# Recognizing an NTF2 fold immunity protein with a minibinder

The starting design, an 86-residue minibinder, rests its three strands against an NTF2 fold immunity protein domain-containing protein from Pseudomonadota. All structures and binding effects here are inferred by computation, not observed.

Target: MENAKEILFKFFDEMYLWNKDAYQYTQENGFSSKTQKVLLSILEPIVKKFCTKKISDRISVKCSEIPKYDKNNLLLERTEEINKNKIAFYIRELNRSKSLYKYTLIYKNGVWLIDRKDWFVEFDNKWEKHYI

Starting design: MSSIEEVIEEIKRVAGKDDEEIKKLLSKLAQELNKIPGIKGFTIRYRDGRVLARWINSKNKPQSWQGDLDDFLEEVKRVVEMERSQ

Backbone model:
């Protein structure tokens, strides 16, 4: 049985690979509507595997030369056990905006799933919902 | 060199030296960015070398970016390329 942290970091691994492949595909094919649809079709199974349905409207197919979700550039700063079925992980991105993210996972039907990703807006000292 | 590129280079010249001049140049940069048809409502807040930017893209989706000034200037180049290629 995988714990919540293991699930989150496996999600990072799969998203990292998608982002790398998506950038290469975009370089070869351009970023047309057809390309975006292809990229989305590959991304959706990953999101379905690791995330609740709440995440479905927070998916983006934009990608860049430096892929998102590289574990070597992410630091787990804090873990918050909200209750036995709900945990938040505070993840710092080290090599870009130095952004702070909060991933909230819930335990549902025997598995941990990502239910929410938030981004800390330092200028307003507030958390905002963010895209996966 | 476009007017956006000229403003970026001016910001780089004064970075770390004059925060009030950086704020003025960032305001000018936002004005130039808002002239691009795929960009709407581009705003830039600046504090202690950090930037918060928000805008609406050509697909009417809200965009936000936060980080160090020098990284922001590179992000602007990417955003311009993306929206002009649409």
């Amino acid at each position: 049985m995988e714990n919540a942290k293991e699930i989150l970091f496996k999600f990072f691994d799969e998203m990292y690979l998608w982002n790398k492949d998506a950038y290469q595909y975009t370089q070869e094919n351009g970023f047309s509507s057809k390309t975006q649809k292809v990229l989305l079709s590959i991304l959706e199974p990953i999101v379905k595997k690791f995330c609740t349905k709440k995440i479905s409207d927070r998916i983006s197919v934009k990608c860049s030369e430096i892929p998102k979700y590289d574990k070597n550039n992410l630091l787990l700063e804090r873990t918050e056990e909200i209750n036995k079925n709900k945990i938040a992980f505070y993840i710092r991105e080290l090599n870009r905006s130095k952004s702070l993210y909060k991933y909230t996972l819930i335990y549902k039907n025997g598995v941990w799933l990502i239910d929410r990703k938030d981004w800390f807006v330092e200028f307003d000292n507030k958390w905002e919902k963010h895209y996966i | 060199m476009s007017s956006i590129e000229e403003v970026i280079e001016e910001i780089k010249r004064v970075a770390g030296k004059d925060d009030e001049e950086i704020k003025k140049l960032l305001s000018k940069l936002a004005q130039e960015l808002n002239k691009i048809p795929g960009i709407k409502g581009f705003t830039i807040r600046y504090r202690d070398g950090r930037v918060l930017a928000r805008w609406i893209n050509s697909k009417n989706k809200p965009q936000s970016w936060q980080g160090d000034l020098d990284d922001f200037l590179e992000e602007v180049k990417r955003v311009v390329e993306m929206e002009r290629s649409q």

The binder's Arg45, Arg47, Arg50 and Leu52 gather around target Phe123, while Arg45, Arg50 and Arg54 form salt bridges with target Asp124, Glu122 and Glu128, respectively. Each step changes the binder and is compared with the current lead, initially this design.

## The acidic patch and the Arg96 loop

The first step puts lysine in place of Arg45, asparagine in place of both Arg54 and Asp68, and leucine in place of Met82. The complex is predicted to be greatly destabilized. No reliable pose emerges, but both arginines had paired with target carboxylates, and asparagine lacks the charge to do so.

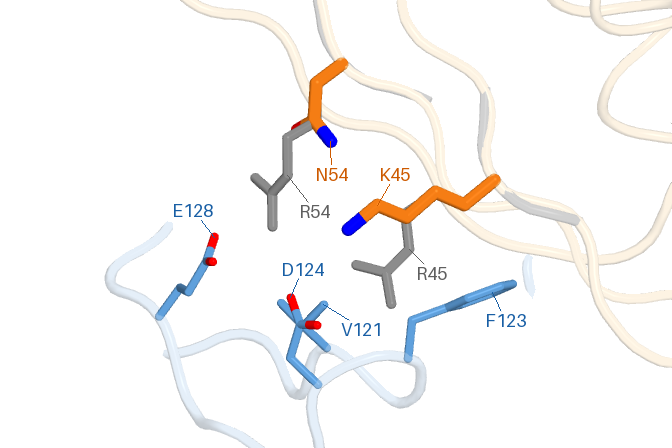
Asn54 and Lys45, overlaid on the earlier pose, near target Phe123, Asp124 and Glu128, with old side chains gray, new ones orange and target residues blue. Each close-up shows one of several predicted models, with close polar atoms joined by dashes; the text goes by what most predictions agree on, which may be fewer bonds.

Next come glutamine in place of Lys59, tyrosine in place of Asp71, arginine in place of Glu81 and asparagine in place of Gln86. Together they are predicted to stabilize the complex, and become the current lead. Asp71 only grazed target Arg96, whereas the tyrosine lies along target Asn95, Arg96 and Ser97 and hydrogen-bonds to Asn95. This wider coverage may contribute.

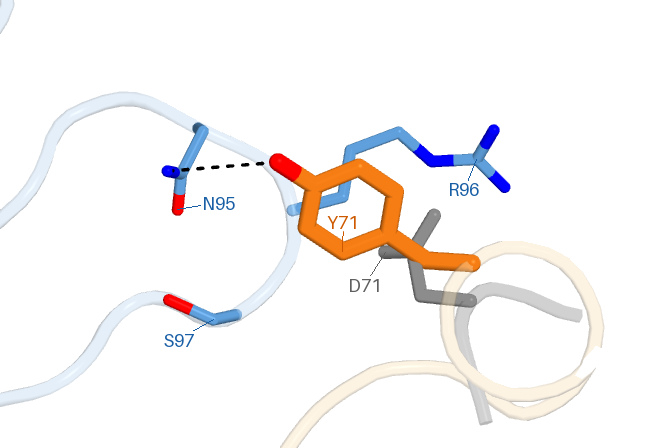
Tyrosine in place of Asp71, beside target Asn95, Arg96 and Ser97.

With phenylalanine in place of Tyr46 and aspartate in place of Tyr71, binding is less likely, by the model. Position 46 stays peripheral, while the aspartate packs against only target Arg96. Binder Arg50 and Asp68 also lose hydrogen bonds to that loop, suggesting a looser hold.

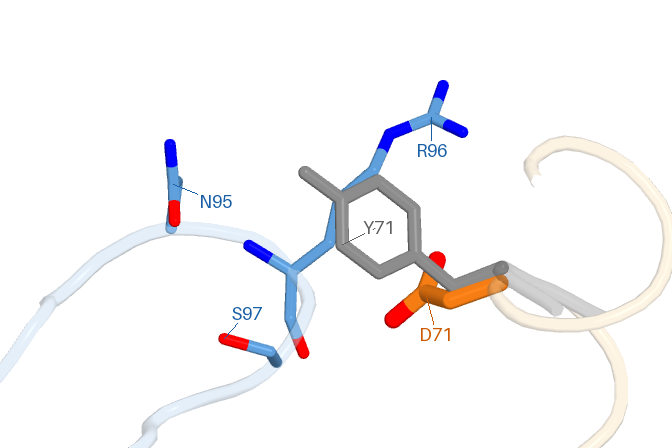
Aspartate in place of Tyr71, beside target Asn95, Arg96 and Ser97.

## The surface around Trp119 and Phe123

Tyrosine in place of Arg47, serine in place of both Gln59 and Gly67, and tryptophan in place of Ser64 are predicted to destabilize the complex sharply. The tryptophan reaches beyond target Trp119 to His130 and Tyr131, but position 47 loses its hydrogen bond to the target's Glu122 backbone. Added aromatic contact apparently fails to compensate.

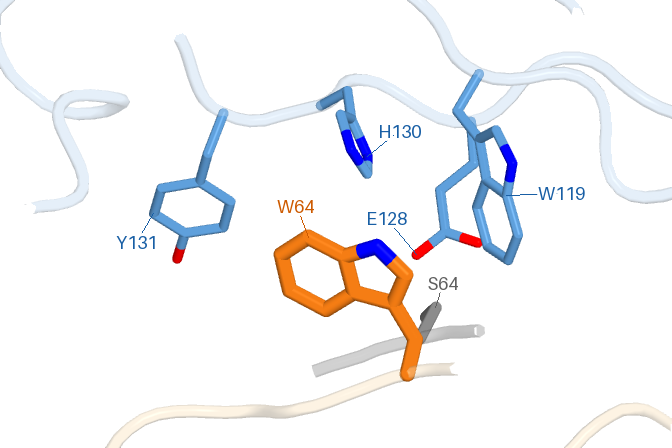
Tryptophan in place of Ser64, near target Trp119, His130 and Tyr131.

The model finds binding far less likely with methionine in place of Arg47, isoleucine in place of Leu52, glutamine in place of Gly67 and aspartate in place of Glu75. The pose becomes uncertain. Methionine lacks arginine's hydrogen-bond donors, and isoleucine's different branching may disturb the leucine's former fit against target Trp119 and Phe123.

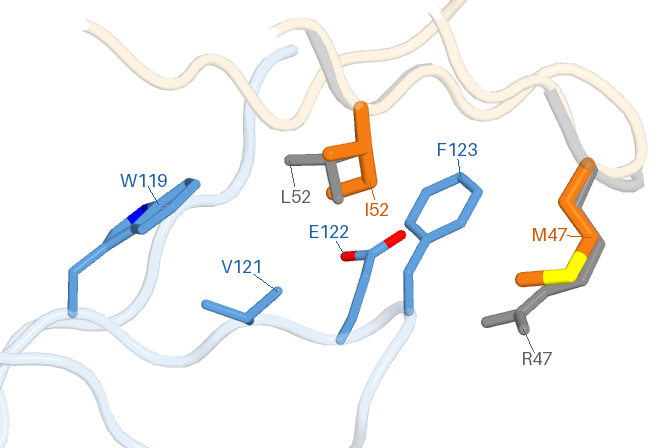
Ile52 and Met47, overlaid on the earlier pose, near target Trp119, Glu122 and Phe123.

Asparagine in place of both Arg50 and Met82, histidine in place of Gln66 and glutamate in place of Asp70 bring a large predicted destabilization. The binder shifts, losing salt bridges to target Glu122 and Arg96, Gln66's hydrogen bonds to the target backbone, and Met82's packing on target Thr26 and Phe31. Any of these could matter.

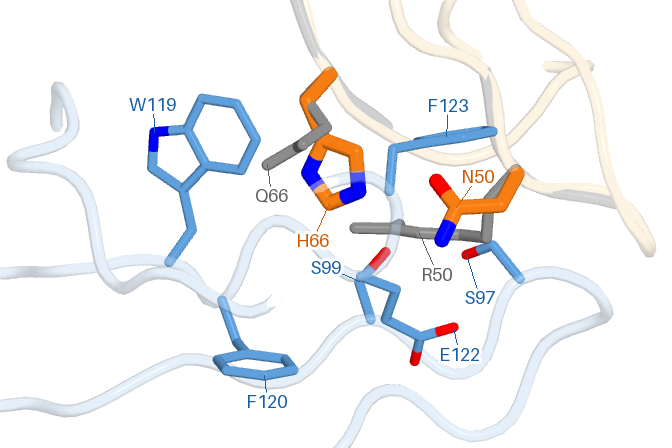
His66 and Asn50 near target Ser97, Trp119, Glu122 and Phe123, with the old binder overlaid on the new pose.

Another step places histidine in place of Tyr46, glutamate in place of Arg47, threonine in place of Val51 and leucine in place of Met82. Binding becomes much less likely, by the model, with no dependable pose. Reversing the charge at 47, near target Glu122, is a plausible cause.

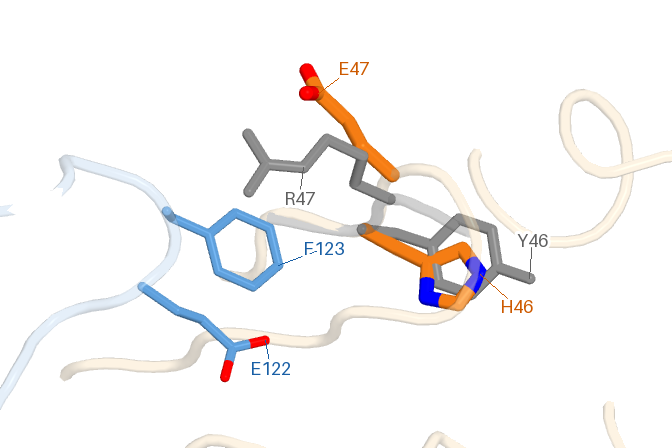
Glu47 and His46, overlaid on the earlier pose, near target Glu122 and Phe123.

Glutamate in place of both Gln63 and Gln66 is predicted to stabilize the complex, and this design takes over as current lead. Position 63, previously marginal, forms a salt bridge with target Lys62. Glu66 keeps the glutamine's packing and hydrogen-bonds to the backbone of target Glu122 and Phe123, which may offset sitting near Glu122's like charge.

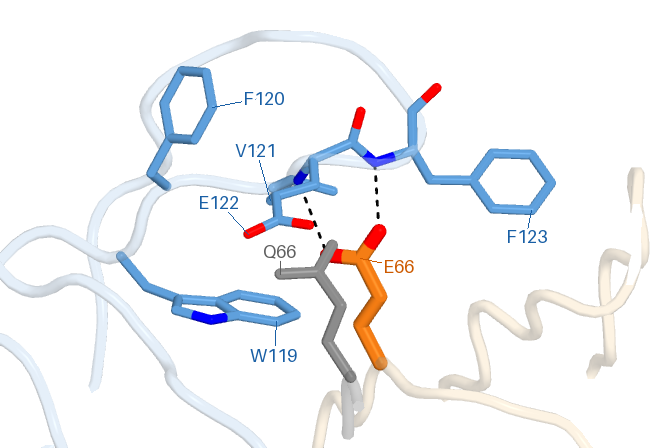
Glutamate in place of Gln66, beside target Trp119, Glu122 and Phe123.

Glutamine in place of Tyr46 with tyrosine in place of Glu66 makes binding far less likely, by the model. The ring packs on the same target residues and hydrogen-bonds to Glu122, but the glutamate's bonds to the target backbone disappear, as does binder Arg50's salt bridge. A slimmer side chain may suit this spot better.

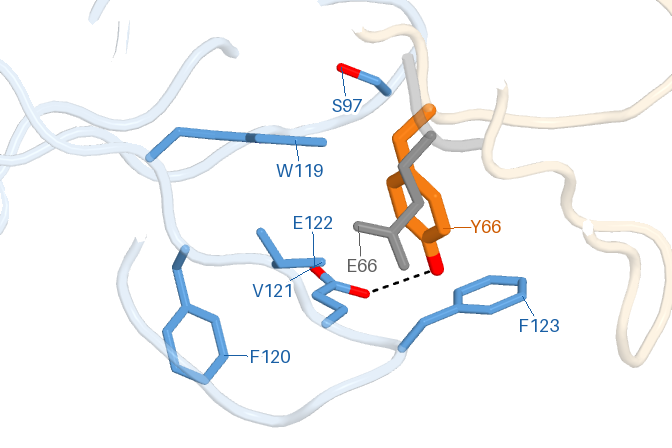
Tyrosine in place of Glu66, beside target Trp119, Glu122 and Phe123.

Strong destabilization is predicted for methionine in place of both Arg45 and Arg50, serine in place of Val51 and glutamate in place of Leu52. No convincing pose remains. The changes remove the charges that paired with target Asp124 and Glu122, and put a carboxylate where leucine met nonpolar target Val121 and Phe123.

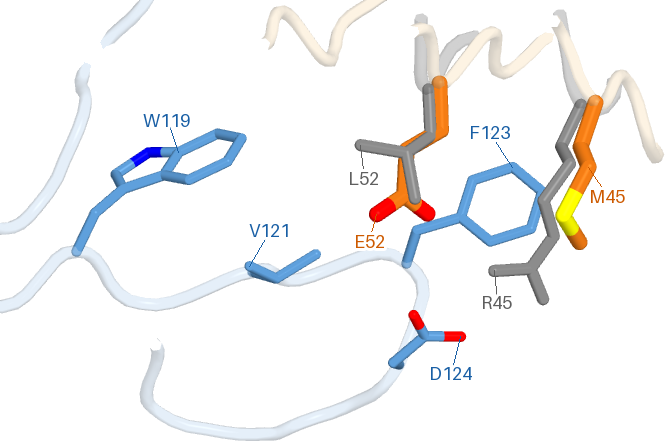
Glu52 and Met45, overlaid on the earlier pose, near target Val121, Phe123 and Asp124.

## The third strand and the helix that follows it

Glutamine in place of Glu63, glycine in place of Ser64, and aspartate in place of both Tyr71 and Arg78 make binding more likely, by the model, and are carried forward. Gln63 hydrogen-bonds to target Lys62, while Gly64 gives up packing on target Trp119. Asp78 bonds to the target's Glu65 backbone, which the arginine did not. Asp71, part of an unfavorable pair earlier, now bonds to both backbone and side chain of target Ser97, so its value seems to depend on its surroundings.

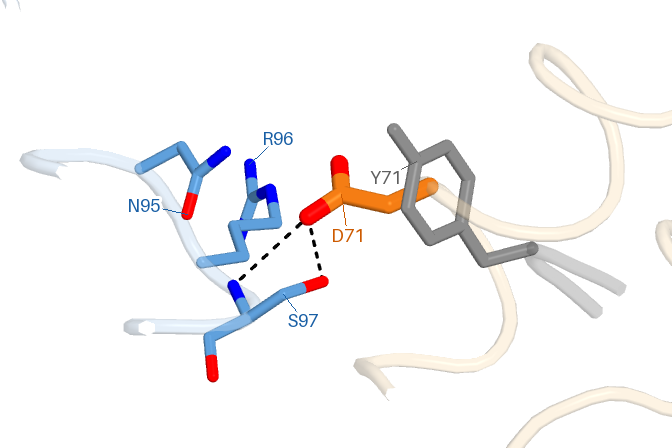
Aspartate in place of Tyr71, near target Asn95, Arg96 and Ser97.

Alanine in place of Val51 and serine in place of Asp68 are predicted to destabilize the complex. Position 51 remains marginal, but the serine loses the aspartate's packing on target Arg96 and Ser97 and its main-chain bond to Ser97, which may explain the decline.

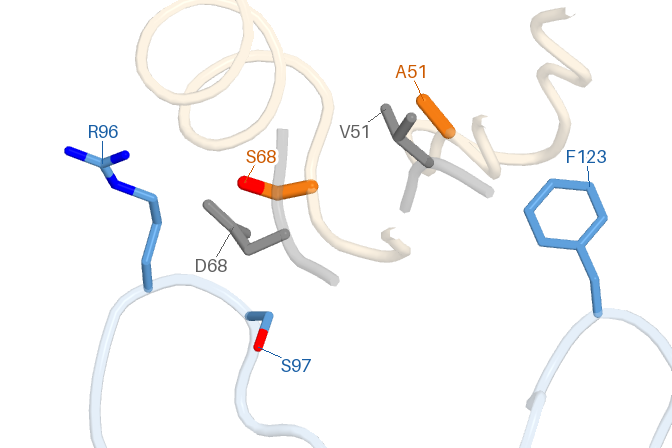
Ser68 and Ala51, with target Arg96, Ser97 and Phe123.

Binding is less likely, by the model, with asparagine in place of Arg47, glutamine in place of Arg50, methionine in place of Val51 and alanine in place of Asp68. Asn47 still meets target Phe123, but neutral Gln50 loses the links to target Glu122 and Ser97. Ala68 also lets go of the Ser97 loop.

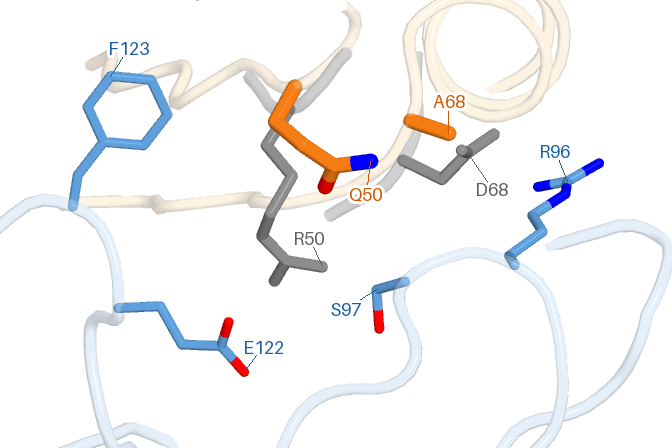
Gln50 and Ala68, with target Arg96, Ser97, Glu122 and Phe123.

Lysine in place of Arg54, histidine in place of Asp71, isoleucine in place of Glu75 and asparagine in place of Arg81 are predicted to destabilize the complex greatly. Lysine preserves the bridge to target Glu128, so the helix looks the likelier cause. It loses hydrogen bonds to target Ser97 and Thr26 and Glu75's salt bridge to target Lys68, while His71 and Ile75 simply pack on target Arg96.

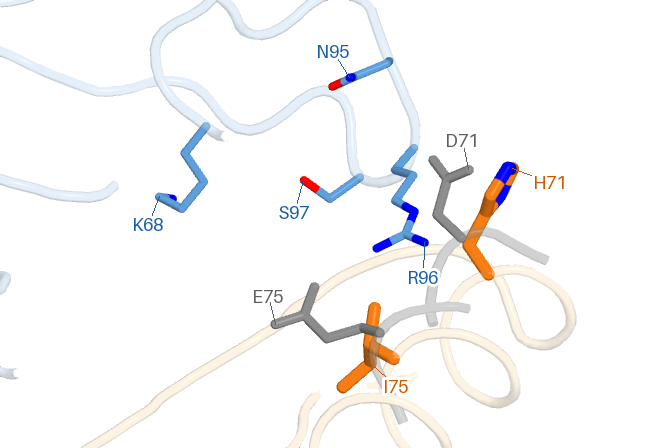
His71 and Ile75, with target Lys68, Arg96 and Ser97.

With aspartate in place of Ser58 and glutamate in place of Asp78, the modelled complex is far less stable. Position 58 loses its hydrogen bond to target Gln36, and the longer acid at 78 only brushes target Ser64 and Glu65. Side-chain length may matter as much as charge here.

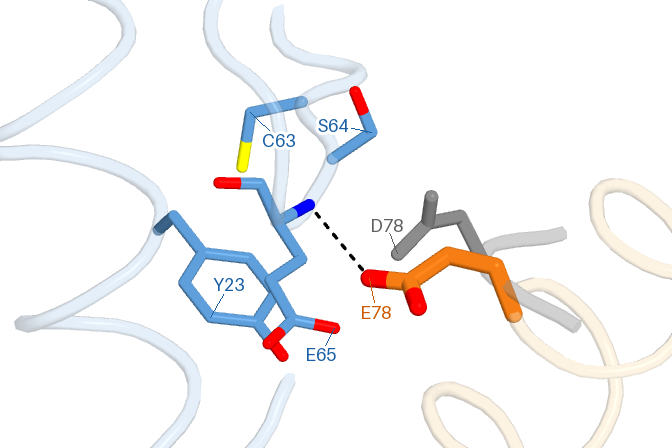
Glutamate in place of Asp78, near target Ser64 and Glu65.

Asparagine in place of Val51 and methionine in place of Gln63 lower the likelihood of binding, by the model. Position 51 again hardly touches the target. Methionine packs on target Lys62 but lacks glutamine's oxygen for hydrogen bonding, a possible reason for the drop.

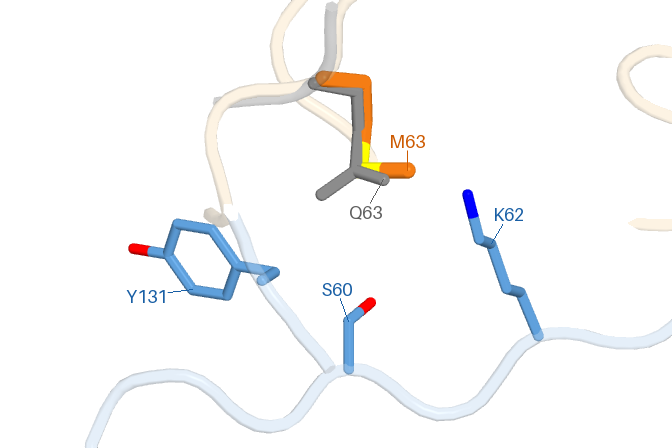
Methionine in place of Gln63, near target Ser60, Lys62 and Tyr131.

Phenylalanine in place of Met82 and aspartate in place of Asn86 give a large predicted destabilization. The ring retains contact with target Phe31 and Cys63 but not Lys62, which also loses its bond to binder Gln63. Position 86 stays peripheral. Flexible methionine may fit better, though these contacts do not fully explain so large a fall.

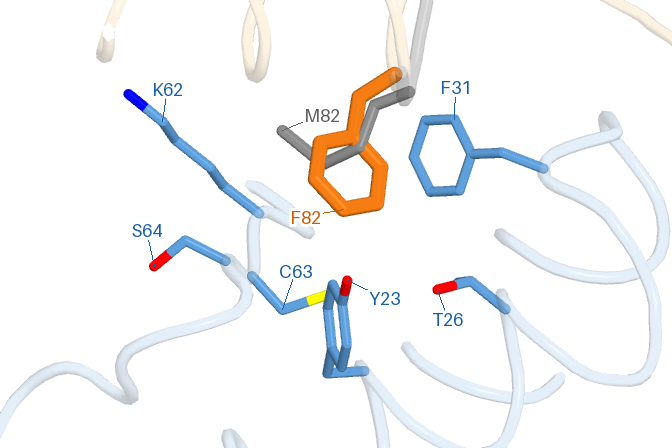
Phenylalanine in place of Met82, near target Phe31, Lys62 and Cys63.

## What the target asks of a binder

The best design has Gln59, Gly64, Glu66, Asp78, Arg81 and Asn86, with positions 63 and 71 back to their original residues. By the model it is far more likely to bind than the start, and its interface is confidently predicted.

Final design: MSSIEEVIEEIKRVAGKDDEEIKKLLSKLAQELNKIPGIKGFTIRYRDGRVLARWINSQNKPQGWEGDLDDFLEEVKDVVRMERSN

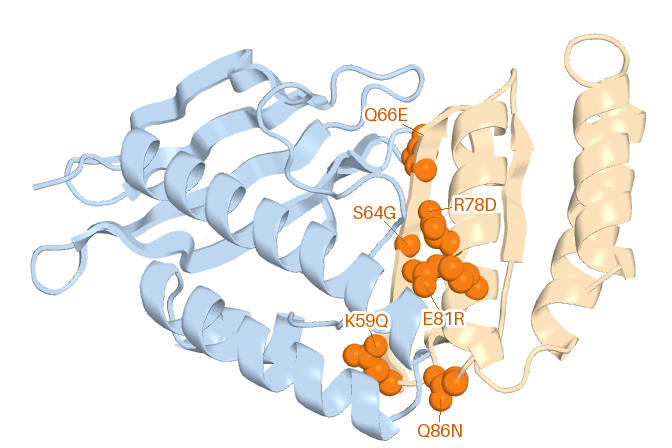
The whole final complex, target pale blue and binder pale orange, with side chains that differ from the start as orange spheres.

Because the changes came in groups, preferences at single positions remain inferences. The predictions favor binder arginines at 45, 47 and 50 and leucine at 52 around target Phe123, with positive charge at 45, 50 and 54 facing the target's acids. On the third strand they favor a polar partner at 63 for target Lys62, glutamate at 66 for the target backbone, and aspartate at 68 against the Ser97 loop.

Along the binder's helix, they favor short acids at 71 and 78, glutamate at 75 for target Lys68, arginine at 81 by target Tyr23 and Thr26, and methionine at 82 against target Phe31. Serine at 58 supplies a hydrogen bond to target Gln36. The predictions argue against removing the arginines' charges, placing acids at 47 or 52, and putting aromatic rings at 64, 66 or 82.